The target is a YafQ family toxin from a bacterial type II toxin-antitoxin system: MRKPSYTTQFQRDLRLQQRRGKDSDKLKQVLTALINEEPLAERHRDHPLKGNFKNRRECHIEPDWLLIYKLDEDKIIFERTGRHSDLFE

The starting binder is a nanobody: QWQLVESGGGLVQAGGSLRLSCTASGFTSSSDTMAWYRQTAGNEREWVAFIVGKRYRKYAKSVKGRFTISRDNAKNTVYLQMNSLKPEDTAVYYCATFDVLNFDSEPTIYWGQGTPVTVSS

Predicted starting complex, target first:
Amino acid sequence: MRKPSYTTQFQRDLRLQQRRGKDSDKLKQVLTALINEEPLAERHRDHPLKGNFKNRRECHIEPDWLLIYKLDEDKIIFERTGRHSDLFE
Amino acid sequence: QWQLVESGGGLVQAGGSLRLSCTASGFTSSSDTMAWYRQTAGNEREWVAFIVGKRYRKYAKSVKGRFTISRDNAKNTVYLQMNSLKPEDTAVYYCATFDVLNFDSEPTIYWGQGTPVTVSS
């Protein structure tokens, strides 16, 4: 079971998704699975990020709702969430 | 202020069924995460199932198709229906709650005291 932490930017990102009417329970169930070290279902397309995102992973809450996180030993750090355009502009 | 009380454990023959209950006092909302874990002697607690809100249920591979998690928010109670029990399901079962999006405090898992389940062959 991993120890979660949340960046300040993640918290701002989440508030934006909530203002857009996104279902926070959908995000919670993905976070809960990652914290418990359970493999995500195939539809979430969990994978390592390329290039400049060393040790980061990305998965899809919805097709254009991403979660970016970092694994560090027994910790999981939730860094960003939102649309592709929000995260990679 | 949180108290979680598990019940429904016991001795059952392989192939049998049990229904575990966990009642939360102090308050829980329908969007809180509730989970079941289990622990055998000498091992760490392993996740069994969780429920988020009313809709999102997940199960460990070892129990999927045999166990069902559900909740009754009017009673602040979460259930684990365990069917087709195997000797490998013998463990102490723990109810847990946490809110993965509560950033105002360090994330904390609140545990019940556990209810033992023994499945004999």

Residues are numbered sequentially along each chain, not by an antibody scheme. The site is mostly helical. The binder's CDR2 lies against the target from Asp23 to Ala33, and its framework meets target Met1, Asn36 and Glu38. CDR3 pairs with target Lys28 and covers a largely nonpolar surface that includes Pro4, Tyr6, Phe10, Leu14, Leu31 and Ile35.

All structures and binding outcomes here are computed predictions, not measurements. Each design is compared with the parent sequence, the best one so far.

## Design 1: L101D

What does L101D do in CDR3? Predicted affinity holds steady. Leucine rests against target Leu14 and Lys28, whereas aspartate gives up Leu14 and forms a salt bridge with Lys28. The charge pair may offset the lost packing. Leu101 stays.

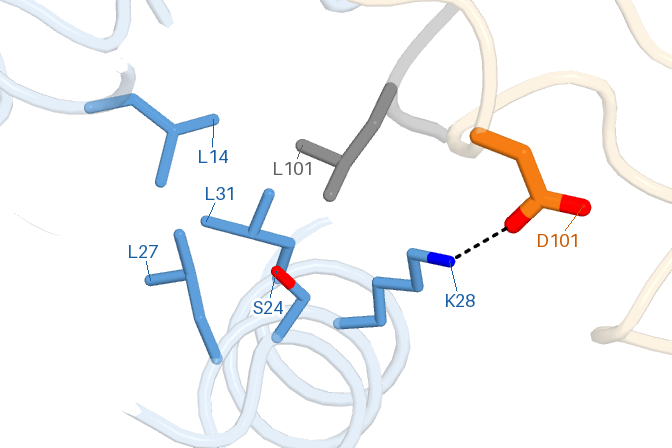
L101D near target Leu14 and Lys28, with the old side chain gray, the new one orange and target residues blue. In every panel, a dashed line is a polar contact in that particular model; a bond that most other predictions lack is treated as absent in the text.

## Design 2: P107L

How does P107L, also in CDR3, fare? It is predicted to boost binding and enters the parent sequence. Both residues touch target Pro4, so the contacts do not explain the gain. Leucine may fit better or free the loop's backbone.

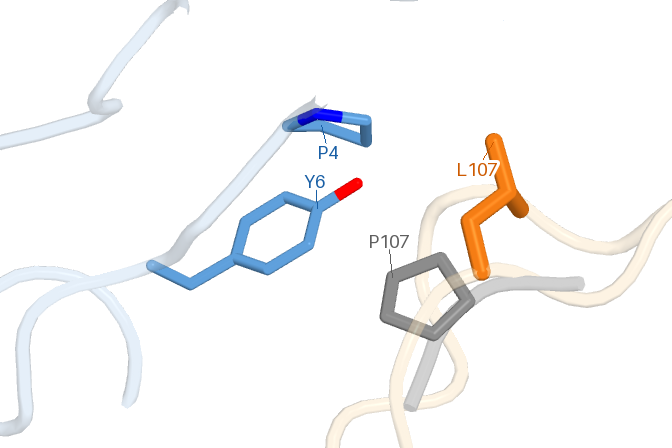
P107L beside target Pro4 and Tyr6.

## Design 3: S31D

What follows from S31D in CDR1? The predicted effect is neutral. The backbone hydrogen bond to target Lys28 disappears, and aspartate only grazes that lysine and Asp25, forming no salt bridge. Ser31 remains.

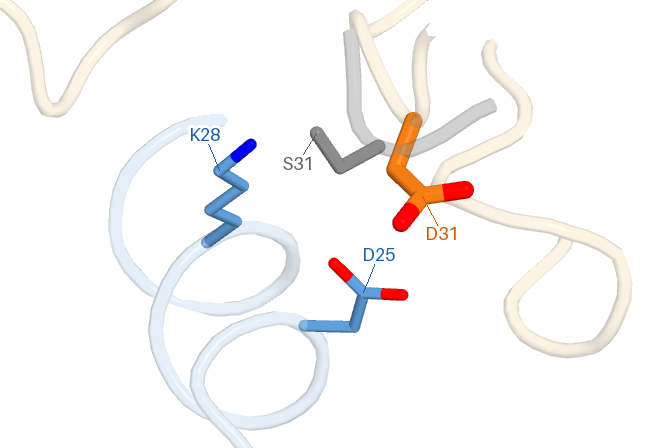
S31D with target Asp25 and Lys28.

## Design 4: S31Y

Does the bulkier S31Y change anything? Predicted binding stays level, so serine is kept. Tyrosine loses the hydrogen bond to target Lys28 and finds no lasting partner, suggesting that this position contributes little.

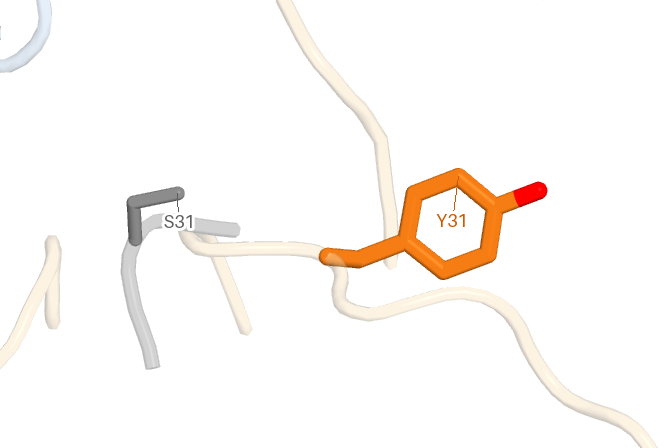
S31Y, with the old binder superimposed on the new pose.

## Design 5: L101F

What happens with L101F? Predicted affinity hardly moves. The ring keeps target Leu14 and Lys28 and also reaches Ser24, Leu27 and Leu31, but the broader contact brings no evident benefit. The parent sequence stands.

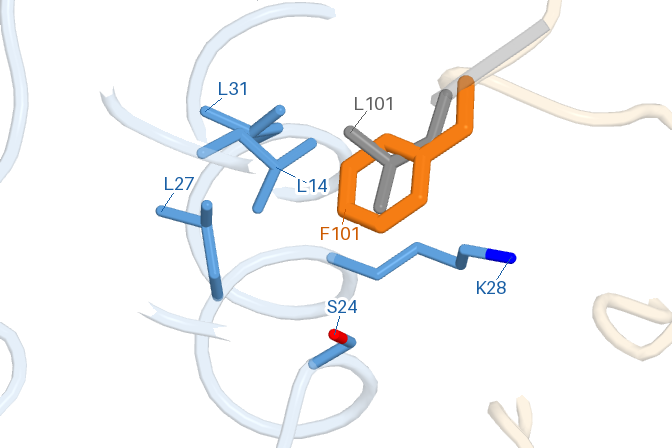
L101F among target Leu14, Ser24, Leu27, Lys28 and Leu31.

## Design 6: F50M and F103R

How do F50M in CDR2 and F103R in CDR3 perform together? Predicted affinity falls sharply, and both are dropped. Methionine holds target Gln29 and Thr32 but loses Ala33. Arginine abandons the ring's contacts with target Tyr6, Phe10, Gln11 and Leu14, and sits near the like-charged Arg15. Lost packing and repulsion are plausible causes, though neither replacement is isolated.

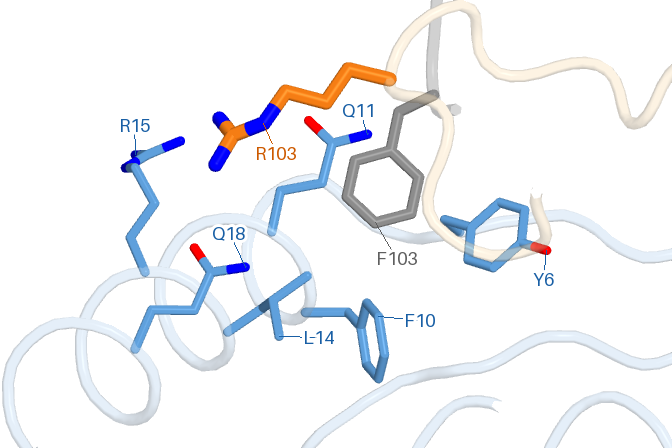
F103R near target Tyr6, Phe10, Leu14 and Arg15.

## Design 7: F50S

What does F50S do alone? It is predicted to diminish binding greatly. Phenylalanine spans target Gln29, Thr32 and Ala33, while the small, polar serine merely brushes Thr32. This helix face appears to need a large nonpolar cover, and Phe50 stays.

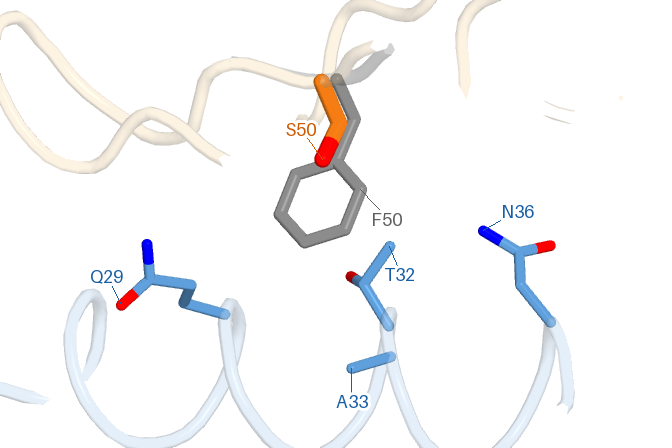
F50S facing target Gln29, Thr32 and Ala33.

## Design 8: F103L

Where does F103L lead? Predicted binding is much the same, and it is not adopted. Leucine loses target Phe10 but keeps Tyr6, Gln11 and Leu14. Binder Leu101 picks up target Leu27 and Leu31, perhaps compensating.

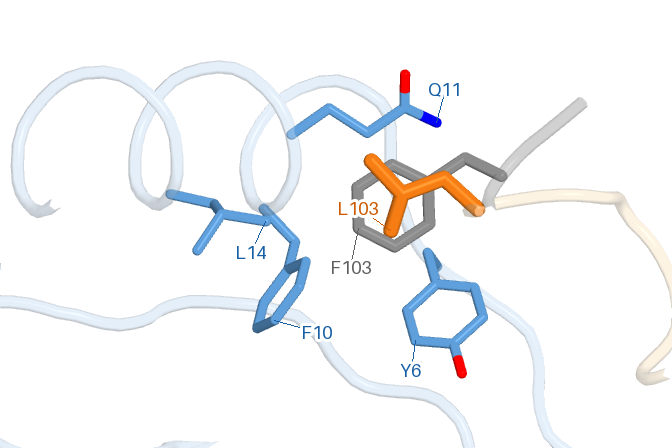
F103L with target Tyr6, Phe10, Gln11 and Leu14.

## Design 9: K58N

What comes of K58N in CDR2? The design is predicted to bind more tightly and becomes the parent sequence. Lysine leans on target Ala33, whereas the shorter, neutral asparagine lies against Gln29 and hydrogen-bonds to it. This pairing of amides probably helps, even though binder Val52 loses touch with target Gln29.

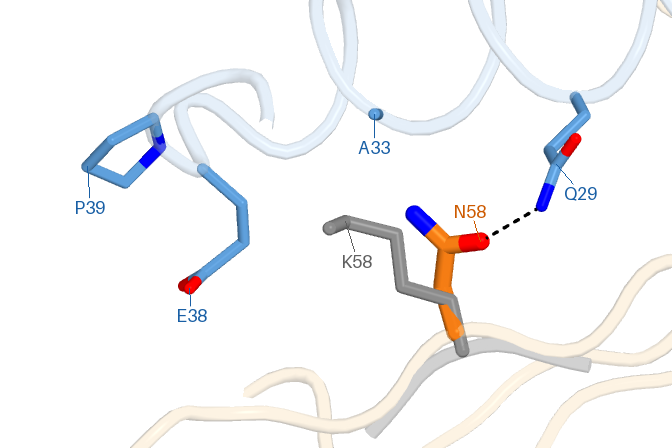
K58N near target Gln29, Ala33 and Glu38.

## Design 10: F103T

How does F103T compare? Predicted affinity is essentially unchanged. Threonine loses target Phe10 and Leu14, keeps Tyr6 and Gln11, and adds a backbone hydrogen bond with Gln11 that may balance the loss. Phe103 is retained.

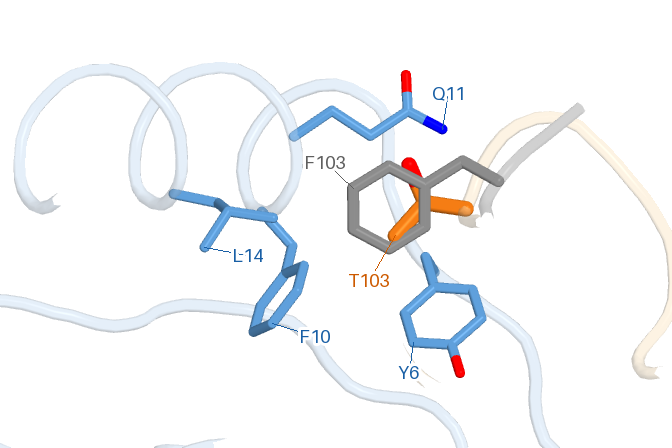
F103T beside target Tyr6, Phe10, Gln11 and Leu14.

## Design 11: G53S and F98Y

What results from G53S in CDR2 with F98Y in CDR3? Predicted affinity rises, and both join the parent sequence. Position 53 only skims target Asp25 either way. Tyr98 keeps the ring's contact with target Thr32, adds Met1 and hydrogen-bonds to Asn36. The new hydroxyl is a plausible explanation, but the gain can only be assigned to the pair.

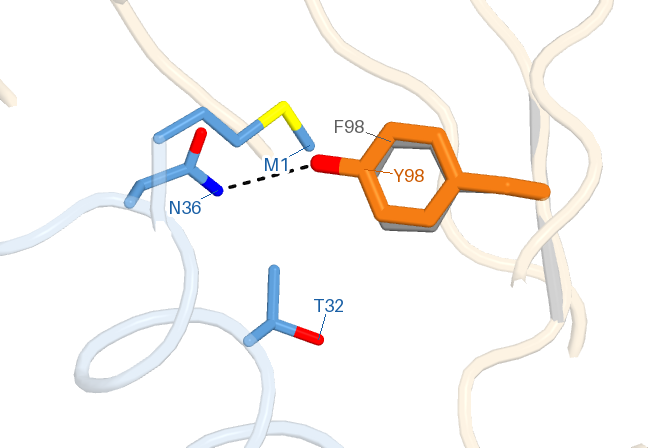
F98Y with target Met1, Thr32 and Asn36.

## Design 12: V52R and Y56Q

What do V52R and Y56Q do in CDR2? The predicted effect is strongly negative, and neither is kept. Valine sits against target Asp25 and Lys28, while arginine makes a salt bridge with Asp25 and touches Thr32. Glutamine scarcely reaches target Gln29, giving up tyrosine's hydrogen bond to Asp23 and its packing across Asp23, Asp25, Lys26 and Gln29.

Binder Phe50 also loses target Gln29 and Ala33. The new charge pair apparently cannot repay this disruption, though each replacement's share is unknown.

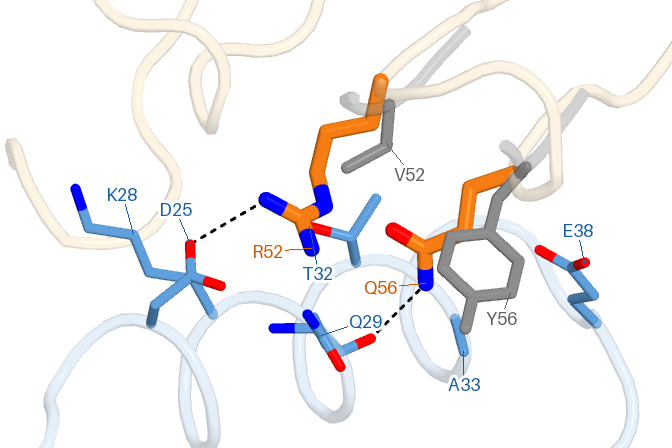
V52R and Y56Q near target Asp25, Gln29 and Thr32, with the old binder superimposed on the new pose.

## Design 13: Y56W and F103W

How do the larger rings of Y56W and F103W fare? The design is predicted to bind more weakly and is set aside. Trp56 keeps most of tyrosine's contacts, and Trp103 trades target Phe10 for a hydrogen bond to Gln11. Binder Arg55 loses its salt bridge with target Asp23, which may contribute, but neither tryptophan can be singled out.

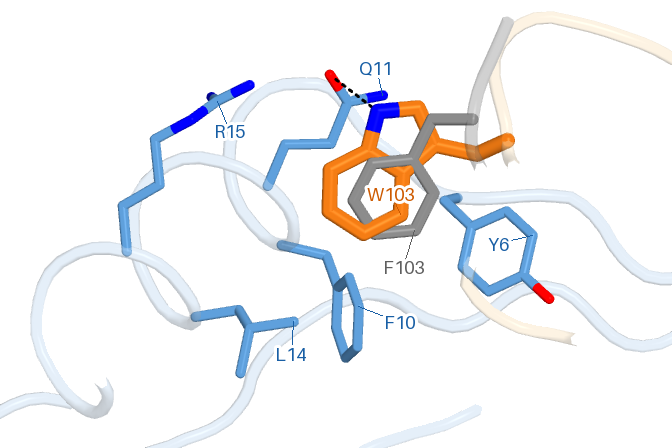
F103W among target Tyr6, Phe10, Gln11 and Leu14.

## Design 14: F103T and E106P

What if F103T comes with E106P in CDR3? Predicted binding barely shifts, and the parent sequence stands. Threonine again exchanges some packing for a backbone hydrogen bond with target Gln11. Neither glutamate nor proline at 106 steadily engages the target.

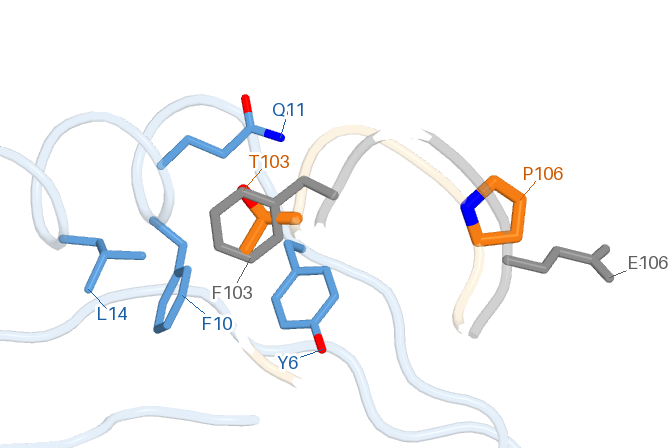
F103T and E106P, with target Tyr6, Phe10, Gln11 and Leu14.

## Design 15: Y56F

What does removing a hydroxyl through Y56F do? The predicted effect is neutral. The hydrogen bond to target Asp23 goes, but the ring still covers Asp25, Lys26 and Gln29, suggesting that packing matters more here. Tyr56 stays.

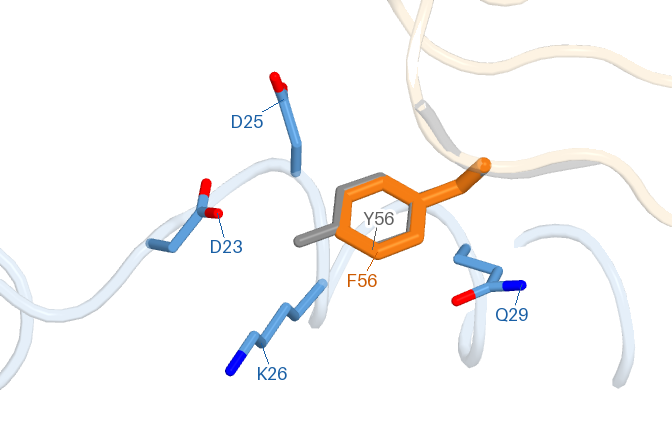
Y56F beside target Asp23, Asp25, Lys26 and Gln29.

## Design 16: Y56F and I109V

How does Y56F combine with I109V in CDR3? Predicted affinity stays about level, and neither is adopted. Phe56 behaves as before, and valine, a carbon smaller than isoleucine, still reaches target Met1.

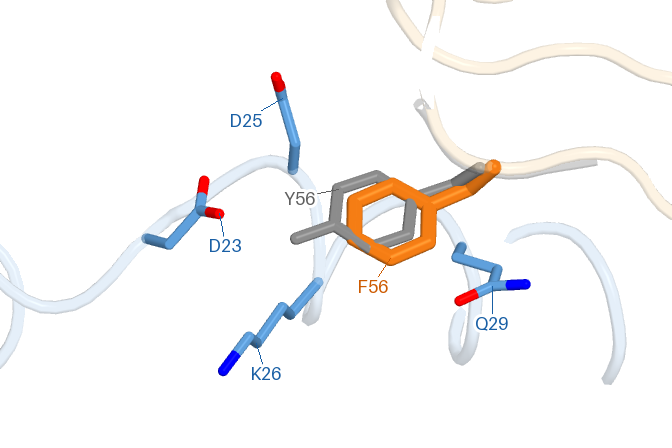
Y56F with target Asp23, Asp25, Lys26 and Gln29.

## Design 17: F103T

What does F103T do alone in the current parent sequence? It leaves predicted binding about the same and is not kept. The backbone hydrogen bond with target Gln11 again replaces packing against Phe10 and Leu14, while binder Leu101 gains target Leu27.

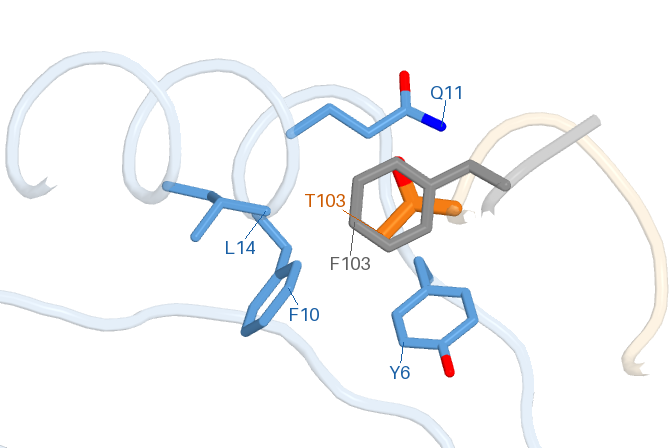
F103T near target Tyr6, Phe10, Gln11 and Leu14.

## What the target favors

The best sequence is design 11, carrying G53S, K58N, F98Y and P107L: QWQLVESGGGLVQAGGSLRLSCTASGFTSSSDTMAWYRQTAGNEREWVAFIVSKRYRNYAKSVKGRFTISRDNAKNTVYLQMNSLKPEDTAVYYCATYDVLNFDSELTIYWGQGTPVTVSS

It is predicted to bind far more tightly than the starting nanobody, with a confidently modelled interface.

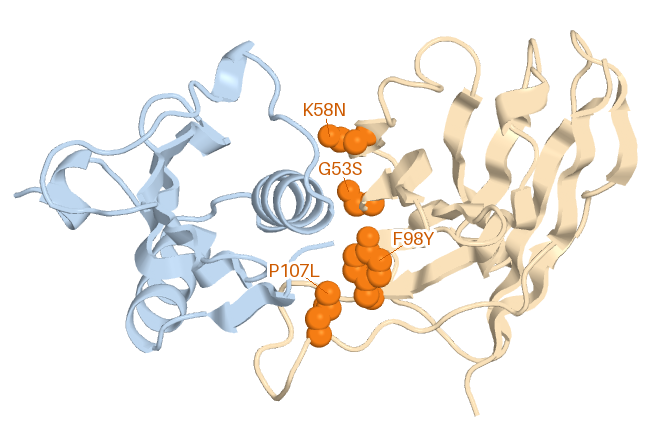
The final complex, with the target pale blue, the binder pale orange and side chains that differ from the start as orange spheres.

The predictions favor aromatic cover of the target's surface from Asp25 to Ala33, with phenylalanine at binder position 50 and tyrosine or phenylalanine at 56. They also favor neutral hydrogen-bonding groups nearby. In the final model, Asn58 bonds to target Gln29 and Glu38, and Tyr98, introduced together with Ser53, bonds to target Asn36. Leucine is preferred over proline at 107, beside target Pro4.

Binder Arg55 and Asp99 form salt bridges with target Asp23 and Lys28, and binder Tyr37, Trp47 and Val100 add further contacts, though none of these is tested by replacement. Binder positions 31 and 101 tolerate varied side chains, and 103 accepts phenylalanine, leucine or threonine.

The predictions argue against serine at 50 and against the pairs F50M with F103R, V52R with Y56Q, and Y56W with F103W. The largest predicted losses all involve reduced packing between CDR2 and the target helix, making that the contact to preserve first.